# Substitutions in a minibinder against an Aquibium type III secretion chaperone

The binder covered a mostly helical surface on a type III secretion system chaperone from Aquibium. A long helix there offered small alanines, leucines and aromatic rings from neighboring segments added hydrophobic surface, and charged side chains lined the edges. The binder had 64 residues and three helices.

Target sequence (possibly one domain of the protein): MDAGQTIRTLATKLGLSDTAFDADGRLTIELGRGAVLYAARLDDHVVEWSVPLPDIDFADPAMMWVMLEANLLGSGTGAGRLAVDGDHAAFFCERWVVRGMDEKETERRFDEMAAVAAYWLGEGADLLMEKAEQRRLRGARDAAPPAAGEEMLVMRA

Starting binder: SMSKFEEFLEALYEIFPDGELRKIFSSFLKEFSKAKDSGDPEEIREAFKKFFKDLRDEYKEEES

Modelled complex:
């Protein structure tokens, strides 16, 4: 299949109408409750999937380190990866070479990717945020205290 | 409250008709929840491994 046929197969599987790449080769699938799935046509036979991880609203250096560590153990991310864009937003991403994929393989890979993405939207994100916070607290104990108000080091989660 | 894991999968597949794929996802959600509560990362890996196997079996190729 090519990239366009891949999207049509999945649109039929998911019961979505009017689902196709726009003129820039981009597609957004809104799944409700804040969950979003992006697809980009990188060429006729390559699709890049990305899923924003909104619970990680800003990937600072501590978060970037724990995301890299998670990628190294990456059999838990399947064929995908954790990534950060230029605005420090976090994503789960997966690149598909769709040449030679049939409809059943396409649907199966999507179901597998969706489950991995769901993990990083939920429990995976919680784990990353917890590890990043522990790393920030260690860094703060090694640095001079802030002048007043210590919240920068004991953030959230 | 419902985890984002469950919300994402339910939103994505809420329109699945009754069938084997729906059963596979339901079984996965149950196994994942048990694995999470166990605190053992290997049980999470095993839940995914079973899920991927069940998907491969469901999506077996048809001969033309």
């Amino acid at each position: 299949m090519d990239a366009g046929q891949t999207i049509r197969t999945l649109a039929t599987k998911l019961g979505l109408s009017d689902t196709a790449f726009d003129a820039d080769g981009r597609l957004t699938i809104e799944l409700g409750r804040g969950a979003v799935l992006y697809a980009a046509r990188l060429d006729d036979h390559v699709v890049e999937w990305s899923v924003p991880l909104p619970d990680i609203d800003f990937a600072d250096p501590a978060m970037m380190w724990v995301m890299l560590e998670a990628n190294l153990l990456g059999s838990g991310t399947g064929a995908g990866r954790l990534a950060v864009d230029g605005d420090h937003a976090a994503f789960f991403c997966e690149r598909w070479v769709v040449r030679g994929m049939d409809e059943k393989e396409t649907e199966r890979r999507f179901d597998e990717m969706a489950a991995v993405a769901a993990y990083w939207l939920g429990e995976g994100a919680d784990l990353l945020m917890e590890k990043a916070e522990q790393r920030r607290l260690r860094g703060a104990r090694d640095a001079a205290p802030p002048a007043a108000g210590e919240e920068m080091l004991v953030m959230r989660a | 409250s419902m985890s984002k894991f469950e919300e994402f999968l339910e939103a994505l597949y809420e329109i699945f008709p009754d069938g084997e794929l729906r059963k596979i996802f339901s079984s996965f959600l149950k196994e994942f929840s048990k694995a999470k509560d166990s605190g053992d990362p290997e049980e999470i890996r095993e839940a995914f491994k079973k899920f991927f196997k069940d998907l491969r079996d469901e999506y077996k190729e048809e001969e033309s």

All structures here are models, and every verdict on binding is a prediction from a computed interface score. Each mutant carried two binder substitutions and was compared with the baseline, the best design up to then.

## Phe8Tyr and Ile15Tyr

Phe8Tyr with Ile15Tyr was predicted to be deleterious. In the first helix, Phe8 had nestled among target Leu31, Ala35, Ala114, Ala117, Ala118 and Leu121. Tyrosine lost Leu31, Ala114 and Ala117 and reached Arg33 and Gly122 instead, perhaps because its hydroxyl suited the nonpolar pocket poorly. Tyr15 kept isoleucine's contact with target Leu14.

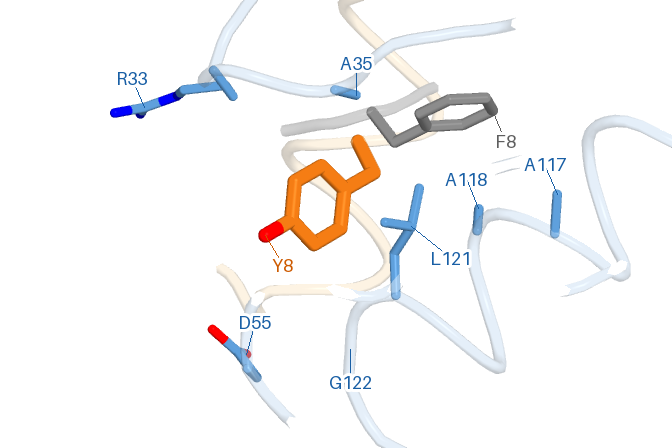
Phe8Tyr near target Ala35, Ala118 and Leu121, with the old side chain gray, the new one orange and target residues blue. Each close-up shows one of several predicted models, with close polar atoms joined by dashes; the text follows the consensus of the predictions, so the two can differ.

## Ala11Lys and Arg56Gln

Predicted binding was much weaker with Ala11Lys and Arg56Gln, and the complex could not be modeled reliably. Ala11 had rested against target Leu31, where a long, charged lysine may not fit. Arg56, in the third helix, had only grazed target Arg108.

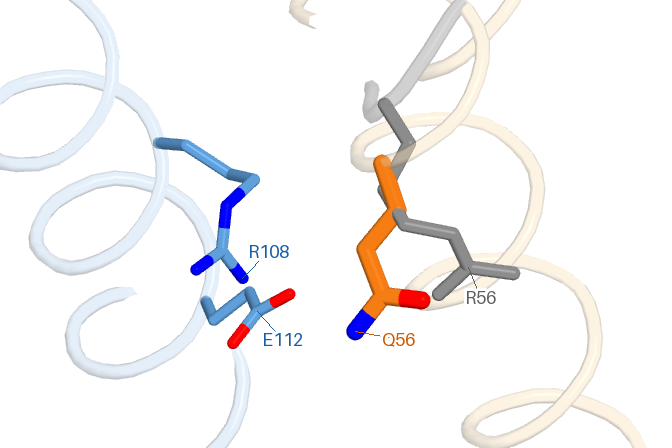
Arg56Gln beside target Arg108 and Glu112.

## Phe8Leu and Tyr59Phe

Phe8Leu plus Tyr59Phe gave a large predicted loss, with no dependable placement. Leucine offered the pocket less hydrophobic surface. Phenylalanine lacked the hydroxyl of Tyr59, a third-helix residue that had hydrogen-bonded to target Lys13 and Asp111. Either could have mattered.

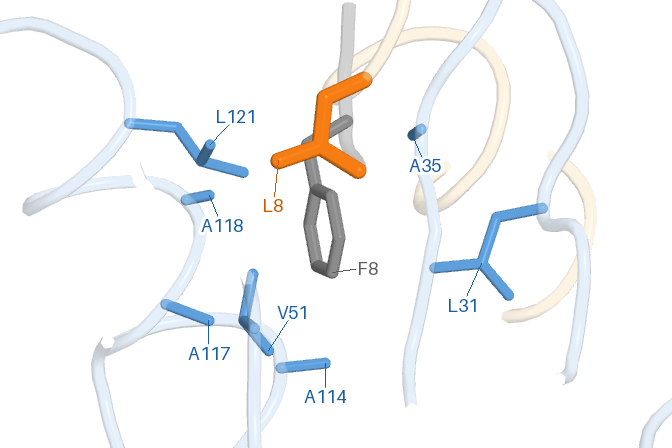
Phe8Leu among target Leu31, Ala114, Ala118 and Leu121.

## Phe25His and Glu62Met

The Phe25His, Glu62Met mutant was far inferior by the score. Phe25, in the second helix, had leaned on target Asp111, while Glu62, in the tail, had brushed target Lys104. Neither replacement held a lasting contact; the smaller, more polar histidine may have filled its space poorly.

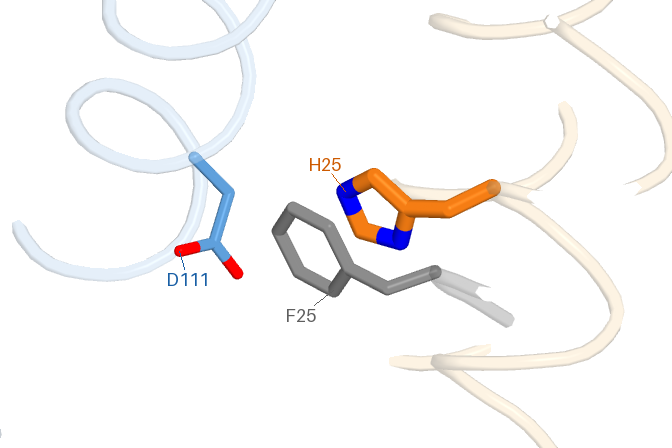
Phe25His beside target Asp111.

## Leu9Tyr and Tyr13Phe

With Leu9Tyr and Tyr13Phe, predicted binding was sharply reduced. Position 9 still met target Ala118, and position 13 had no persistent contact either way. However, binder Leu12 lost target Phe110 and binder Phe28 lost target Ala115, suggesting that the bulkier Tyr9 disturbed nearby packing.

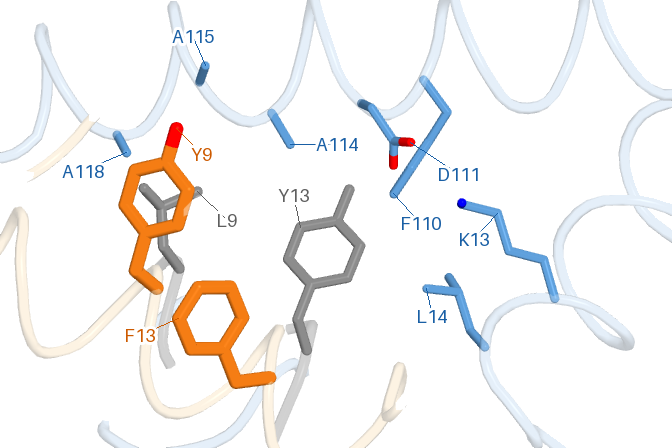
Leu9Tyr and Tyr13Phe near target Phe110, Ala115 and Ala118.

## Lys4Arg and Glu14Asp

Lys4Arg with Glu14Asp was predicted to be beneficial, and both entered the baseline. Arg4 preserved lysine's salt bridge to target Asp55 and its contact with Leu121. Glu14 had lacked a stable partner, but the shorter Asp14 formed a salt bridge with target Arg33, and binder Phe8 gained target Leu37. The new charge pair is a plausible cause, though neither substitution was tested alone.

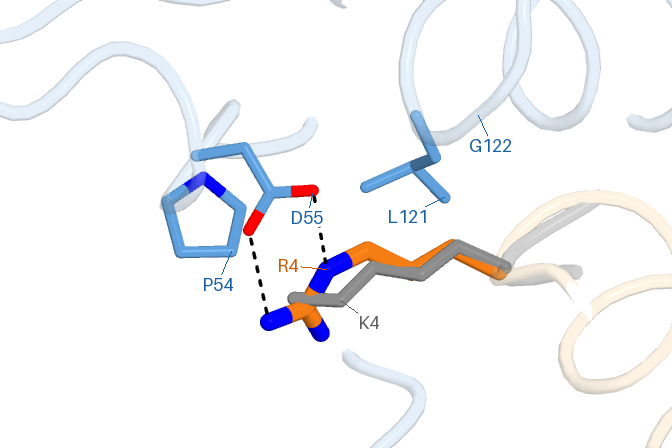
Lys4Arg beside target Pro54, Asp55 and Leu121.

## Ser3Ile and Arg56Lys

A large predicted loss followed Ser3Ile and Arg56Lys. Ile3 gave up serine's faint contact with target Glu123. Lys56 lay against target Arg108, which arginine had only skimmed, bringing like charges together. Despite new polar contacts elsewhere, binder Phe8, Glu10 and Ala11 lost target Leu37, Arg33 and Leu31, respectively, hinting that the first helix had shifted.

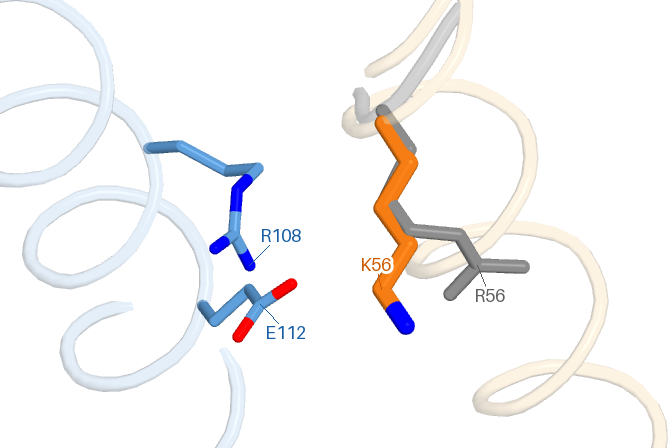
Arg56Lys beside target Arg108 and Glu112.

## Leu12Val and Leu55Ile

Leu12Val and Leu55Ile made predicted binding much weaker. Leu12, in the first helix, had reached target Leu31 and Phe110, which the shorter valine scarcely met. In the third helix, Ile55 kept target Glu112 but traded Asp111 for Arg108. Looser hydrophobic packing at position 12 was a likely contributor.

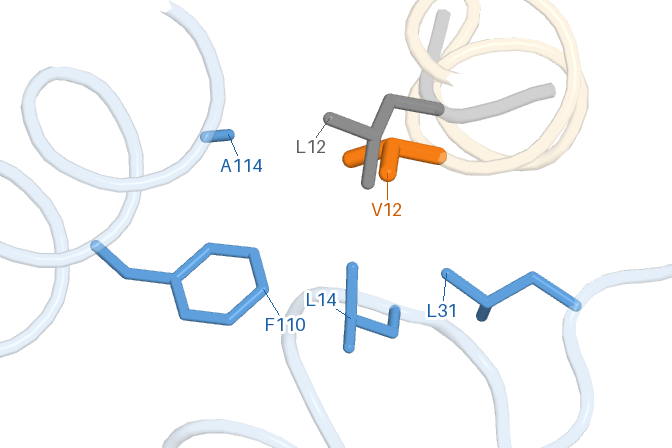
Leu12Val near target Leu14, Leu31 and Phe110.

## Arg4Tyr and Lys36Tyr

Arg4Tyr together with Lys36Tyr was predicted to be strongly deleterious, and the binding mode became uncertain. Arg4 had paired with target Asp55, and Lys36, in the second helix, with target Glu123. Neutral tyrosines could replace neither salt bridge.

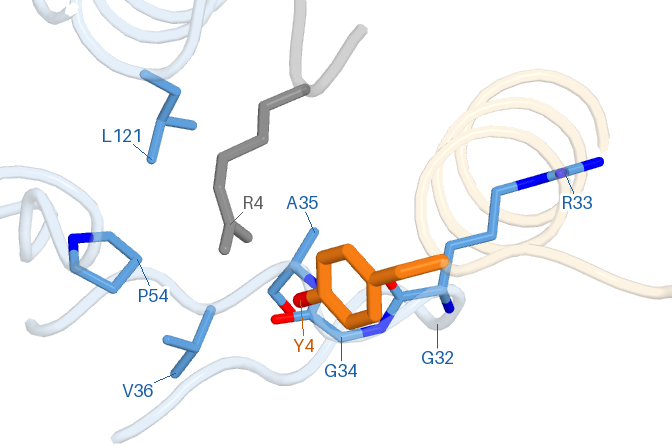
Arg4Tyr, laid onto the baseline pose, near target Arg33, Pro54 and Leu121.

## Leu12Ile and Phe51His

By the score, Leu12Ile with Phe51His was far inferior, and no trustworthy complex emerged. Isoleucine branches closer to the backbone than leucine and may have fitted target Leu31 and Phe110 less well. Histidine brought polarity where Phe51, in the third helix, had covered nonpolar target Ala115.

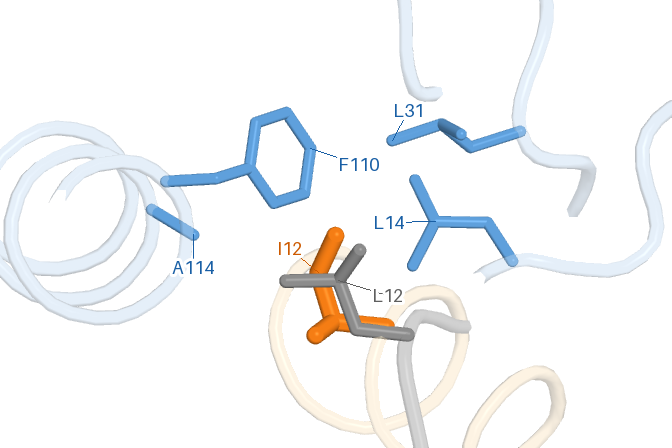
Leu12Ile near target Leu31, Phe110 and Ala114.

## Phe8Leu and Glu10Gln

Predicted binding was greatly reduced by Phe8Leu and Glu10Gln. Of the pocket residues that Phe8 had touched, leucine retained only target Leu121. Neutral Gln10 lost glutamate's salt bridge to target Arg33, and binder Ala11 and Leu12 also shed contacts. An underfilled pocket and a missing charge pair probably both contributed.

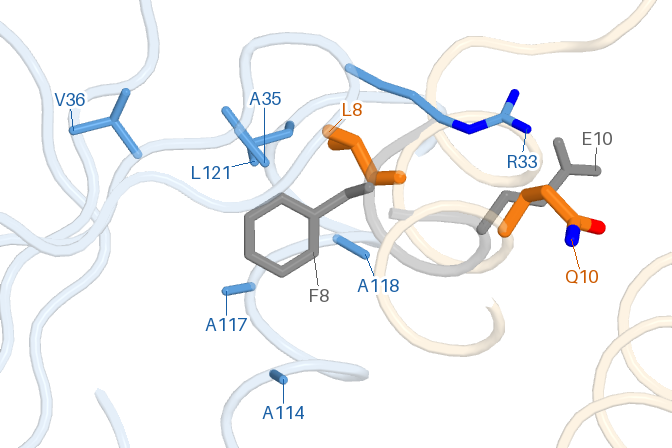
Phe8Leu and Glu10Gln near target Arg33, Ala118 and Leu121.

## Leu12Phe and Phe25Glu

Combining Leu12Phe and Phe25Glu produced a large predicted loss and left the binder's position unresolved. A ring may have crowded the space by target Leu31 and Phe110, which seemed to need leucine's particular shape. Glu25 also put a negative charge where phenylalanine had met target Asp111, inviting repulsion.

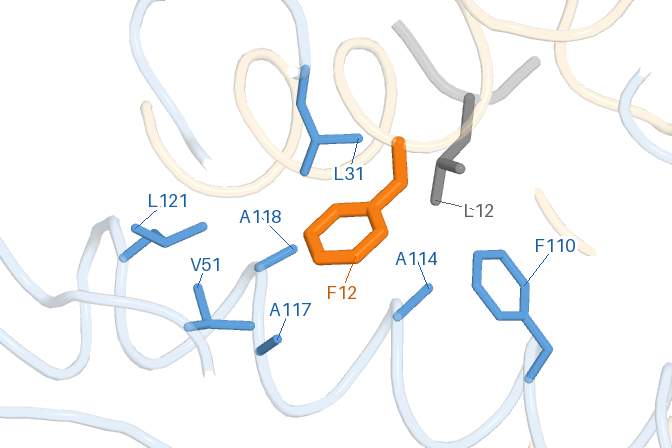
Leu12Phe near target Leu31, Phe110 and Ala114.

## Phe52Tyr and Tyr59Phe

Phe52Tyr and Tyr59Phe were predicted to be highly deleterious, with no convincing docked structure. One added a hydroxyl to the third-helix ring beside target Glu112. The other removed the hydroxyl from the residue that had bonded to target Lys13 and Asp111. Both mutants containing Phe59 fared badly, consistent with those hydrogen bonds mattering.

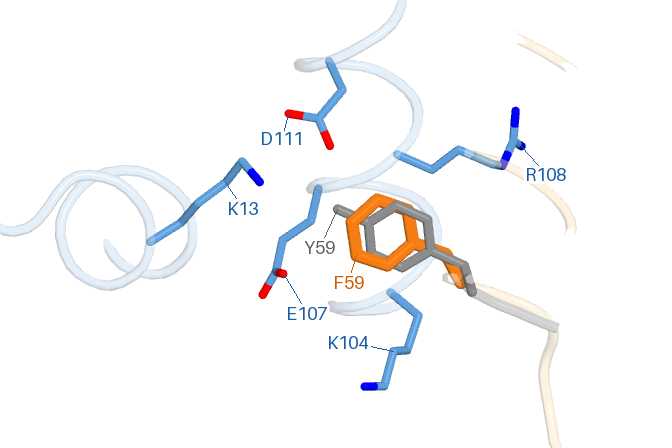
Tyr59Phe, laid onto the baseline pose, near target Lys13, Arg108 and Asp111.

## Glu7Arg and Arg45Lys

Predicted binding was weaker with Glu7Arg and Arg45Lys. Position 7 only grazed target Arg33 before and after, and position 45, in the third helix, had no regular partner. The contacts did not explain the result, although a positive charge near Arg33 may have been unfavorable.

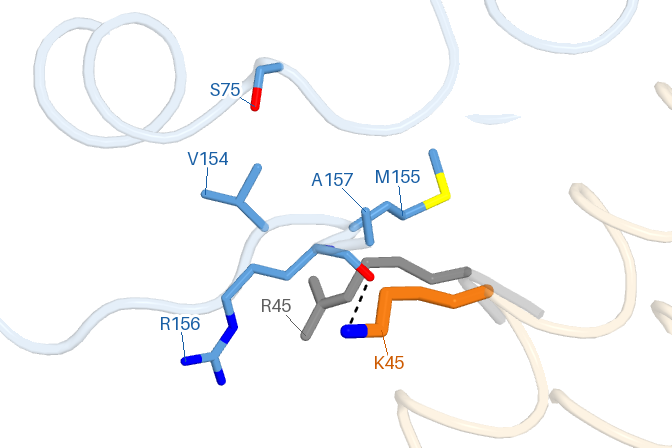
Arg45Lys with target Ser75 and Val154 through Ala157.

## Leu12Val and Lys36Trp

The mutant carrying Leu12Val and Lys36Trp was far inferior by the score and could not be placed with confidence. Valine again shortened the side chain serving target Leu31 and Phe110, while tryptophan removed the charge that had paired with target Glu123.

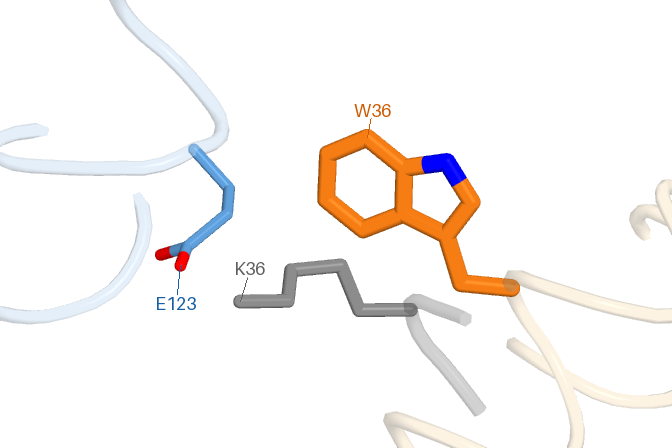
Lys36Trp, laid onto the baseline pose, beside target Glu123.

## Phe5Tyr and Phe51Leu

For Phe5Tyr with Phe51Leu, the predicted loss was large and the modeled arrangement unreliable. Phe5, in the first helix, had lain against target Ala118 and Tyr119, where a hydroxyl may have been hard to accommodate. Leu51 stayed nonpolar but lacked the broad ring that had covered target Ala115.

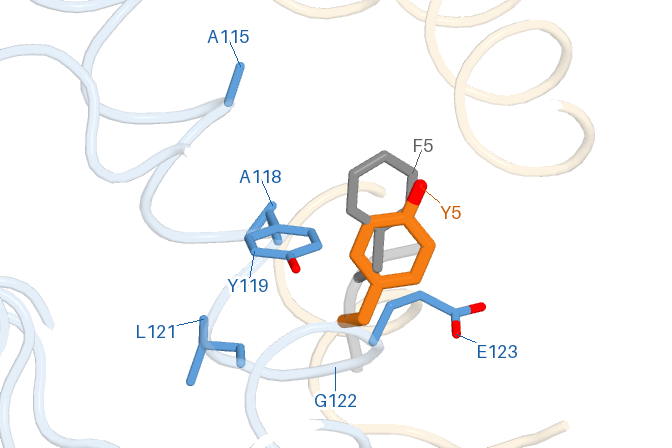
Phe5Tyr near target Ala118 and Tyr119.

## Phe52Asn and Tyr59Asp

Phe52Asn and Tyr59Asp left predicted binding far weaker, without a credible pose. Small polar groups replaced rings that had rested along target Glu112 and along Lys104, Glu107 and Arg108. Asp59 was probably too short to reproduce tyrosine's hydrogen bonds and may have repelled target Asp111.

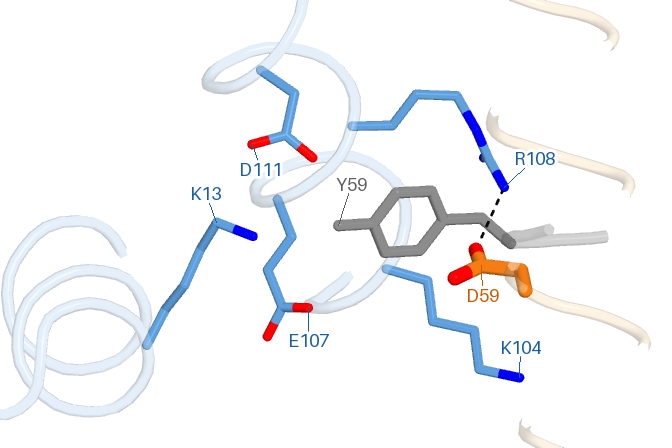
Tyr59Asp near target Lys13, Arg108 and Asp111.

## Arg45Thr and Lys53Glu

Predicted binding was improved by Arg45Thr and Lys53Glu, and both were kept. Neither third-helix position touched the target consistently, before or after. Elsewhere, binder Arg4 gained target Pro54 and Glu10 settled against target Arg33, although binder Glu61 approached the like-charged target Asp102. The benefit may have been indirect, perhaps from the more negative overall charge.

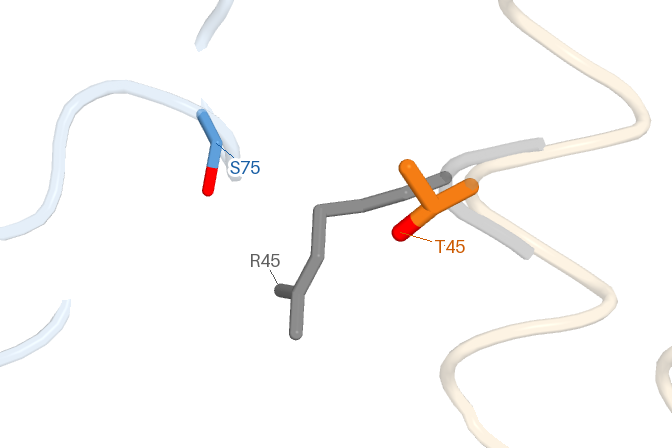
Arg45Thr with target Ser75.

## The final design and what the target wants

The best design combined Lys4Arg, Glu14Asp, Arg45Thr and Lys53Glu. Its predicted binding was much stronger than the starting binder's, and its interface was modeled with confidence.

Final binder: SMSRFEEFLEALYDIFPDGELRKIFSSFLKEFSKAKDSGDPEEITEAFKKFFEDLRDEYKEEES

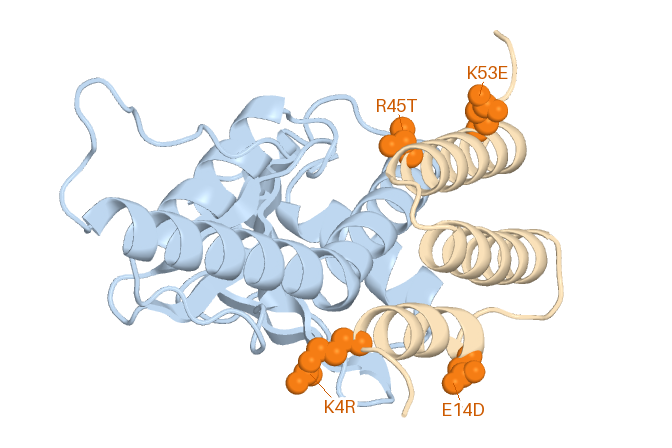
The final complex, with the target pale blue, the binder pale orange and the substituted side chains as orange spheres.

The predictions favor a closely fitted hydrophobic center. Binder Phe8 filled the pocket around target Ala114, Ala118 and Leu121, and Leu12 reached target Leu31 and Phe110. Binder phenylalanines 5, 28, 48 and 51 covered the target helix from Ala115 to Tyr119, where small alanines leave room for rings. Binder Phe25 and Phe52 extended that cover to target Asp111 and Glu112.

Around the center, the models favor complementary polar groups: positive residues at binder positions 4 and 36 for target Asp55 and Glu123, acidic residues at 10 and 14 for target Arg33, and tyrosine at 59 to hydrogen-bond with target Lys13 and Asp111.

They argue against reshaping Phe8 or Leu12, making the contact phenylalanines smaller or more polar, enlarging Leu9 or Ala11, and removing salt bridges or the Tyr59 hydroxyl. Because substitutions always came in pairs, these preferences are inferences, best supported at positions 8, 12 and 59, where several mutants agreed.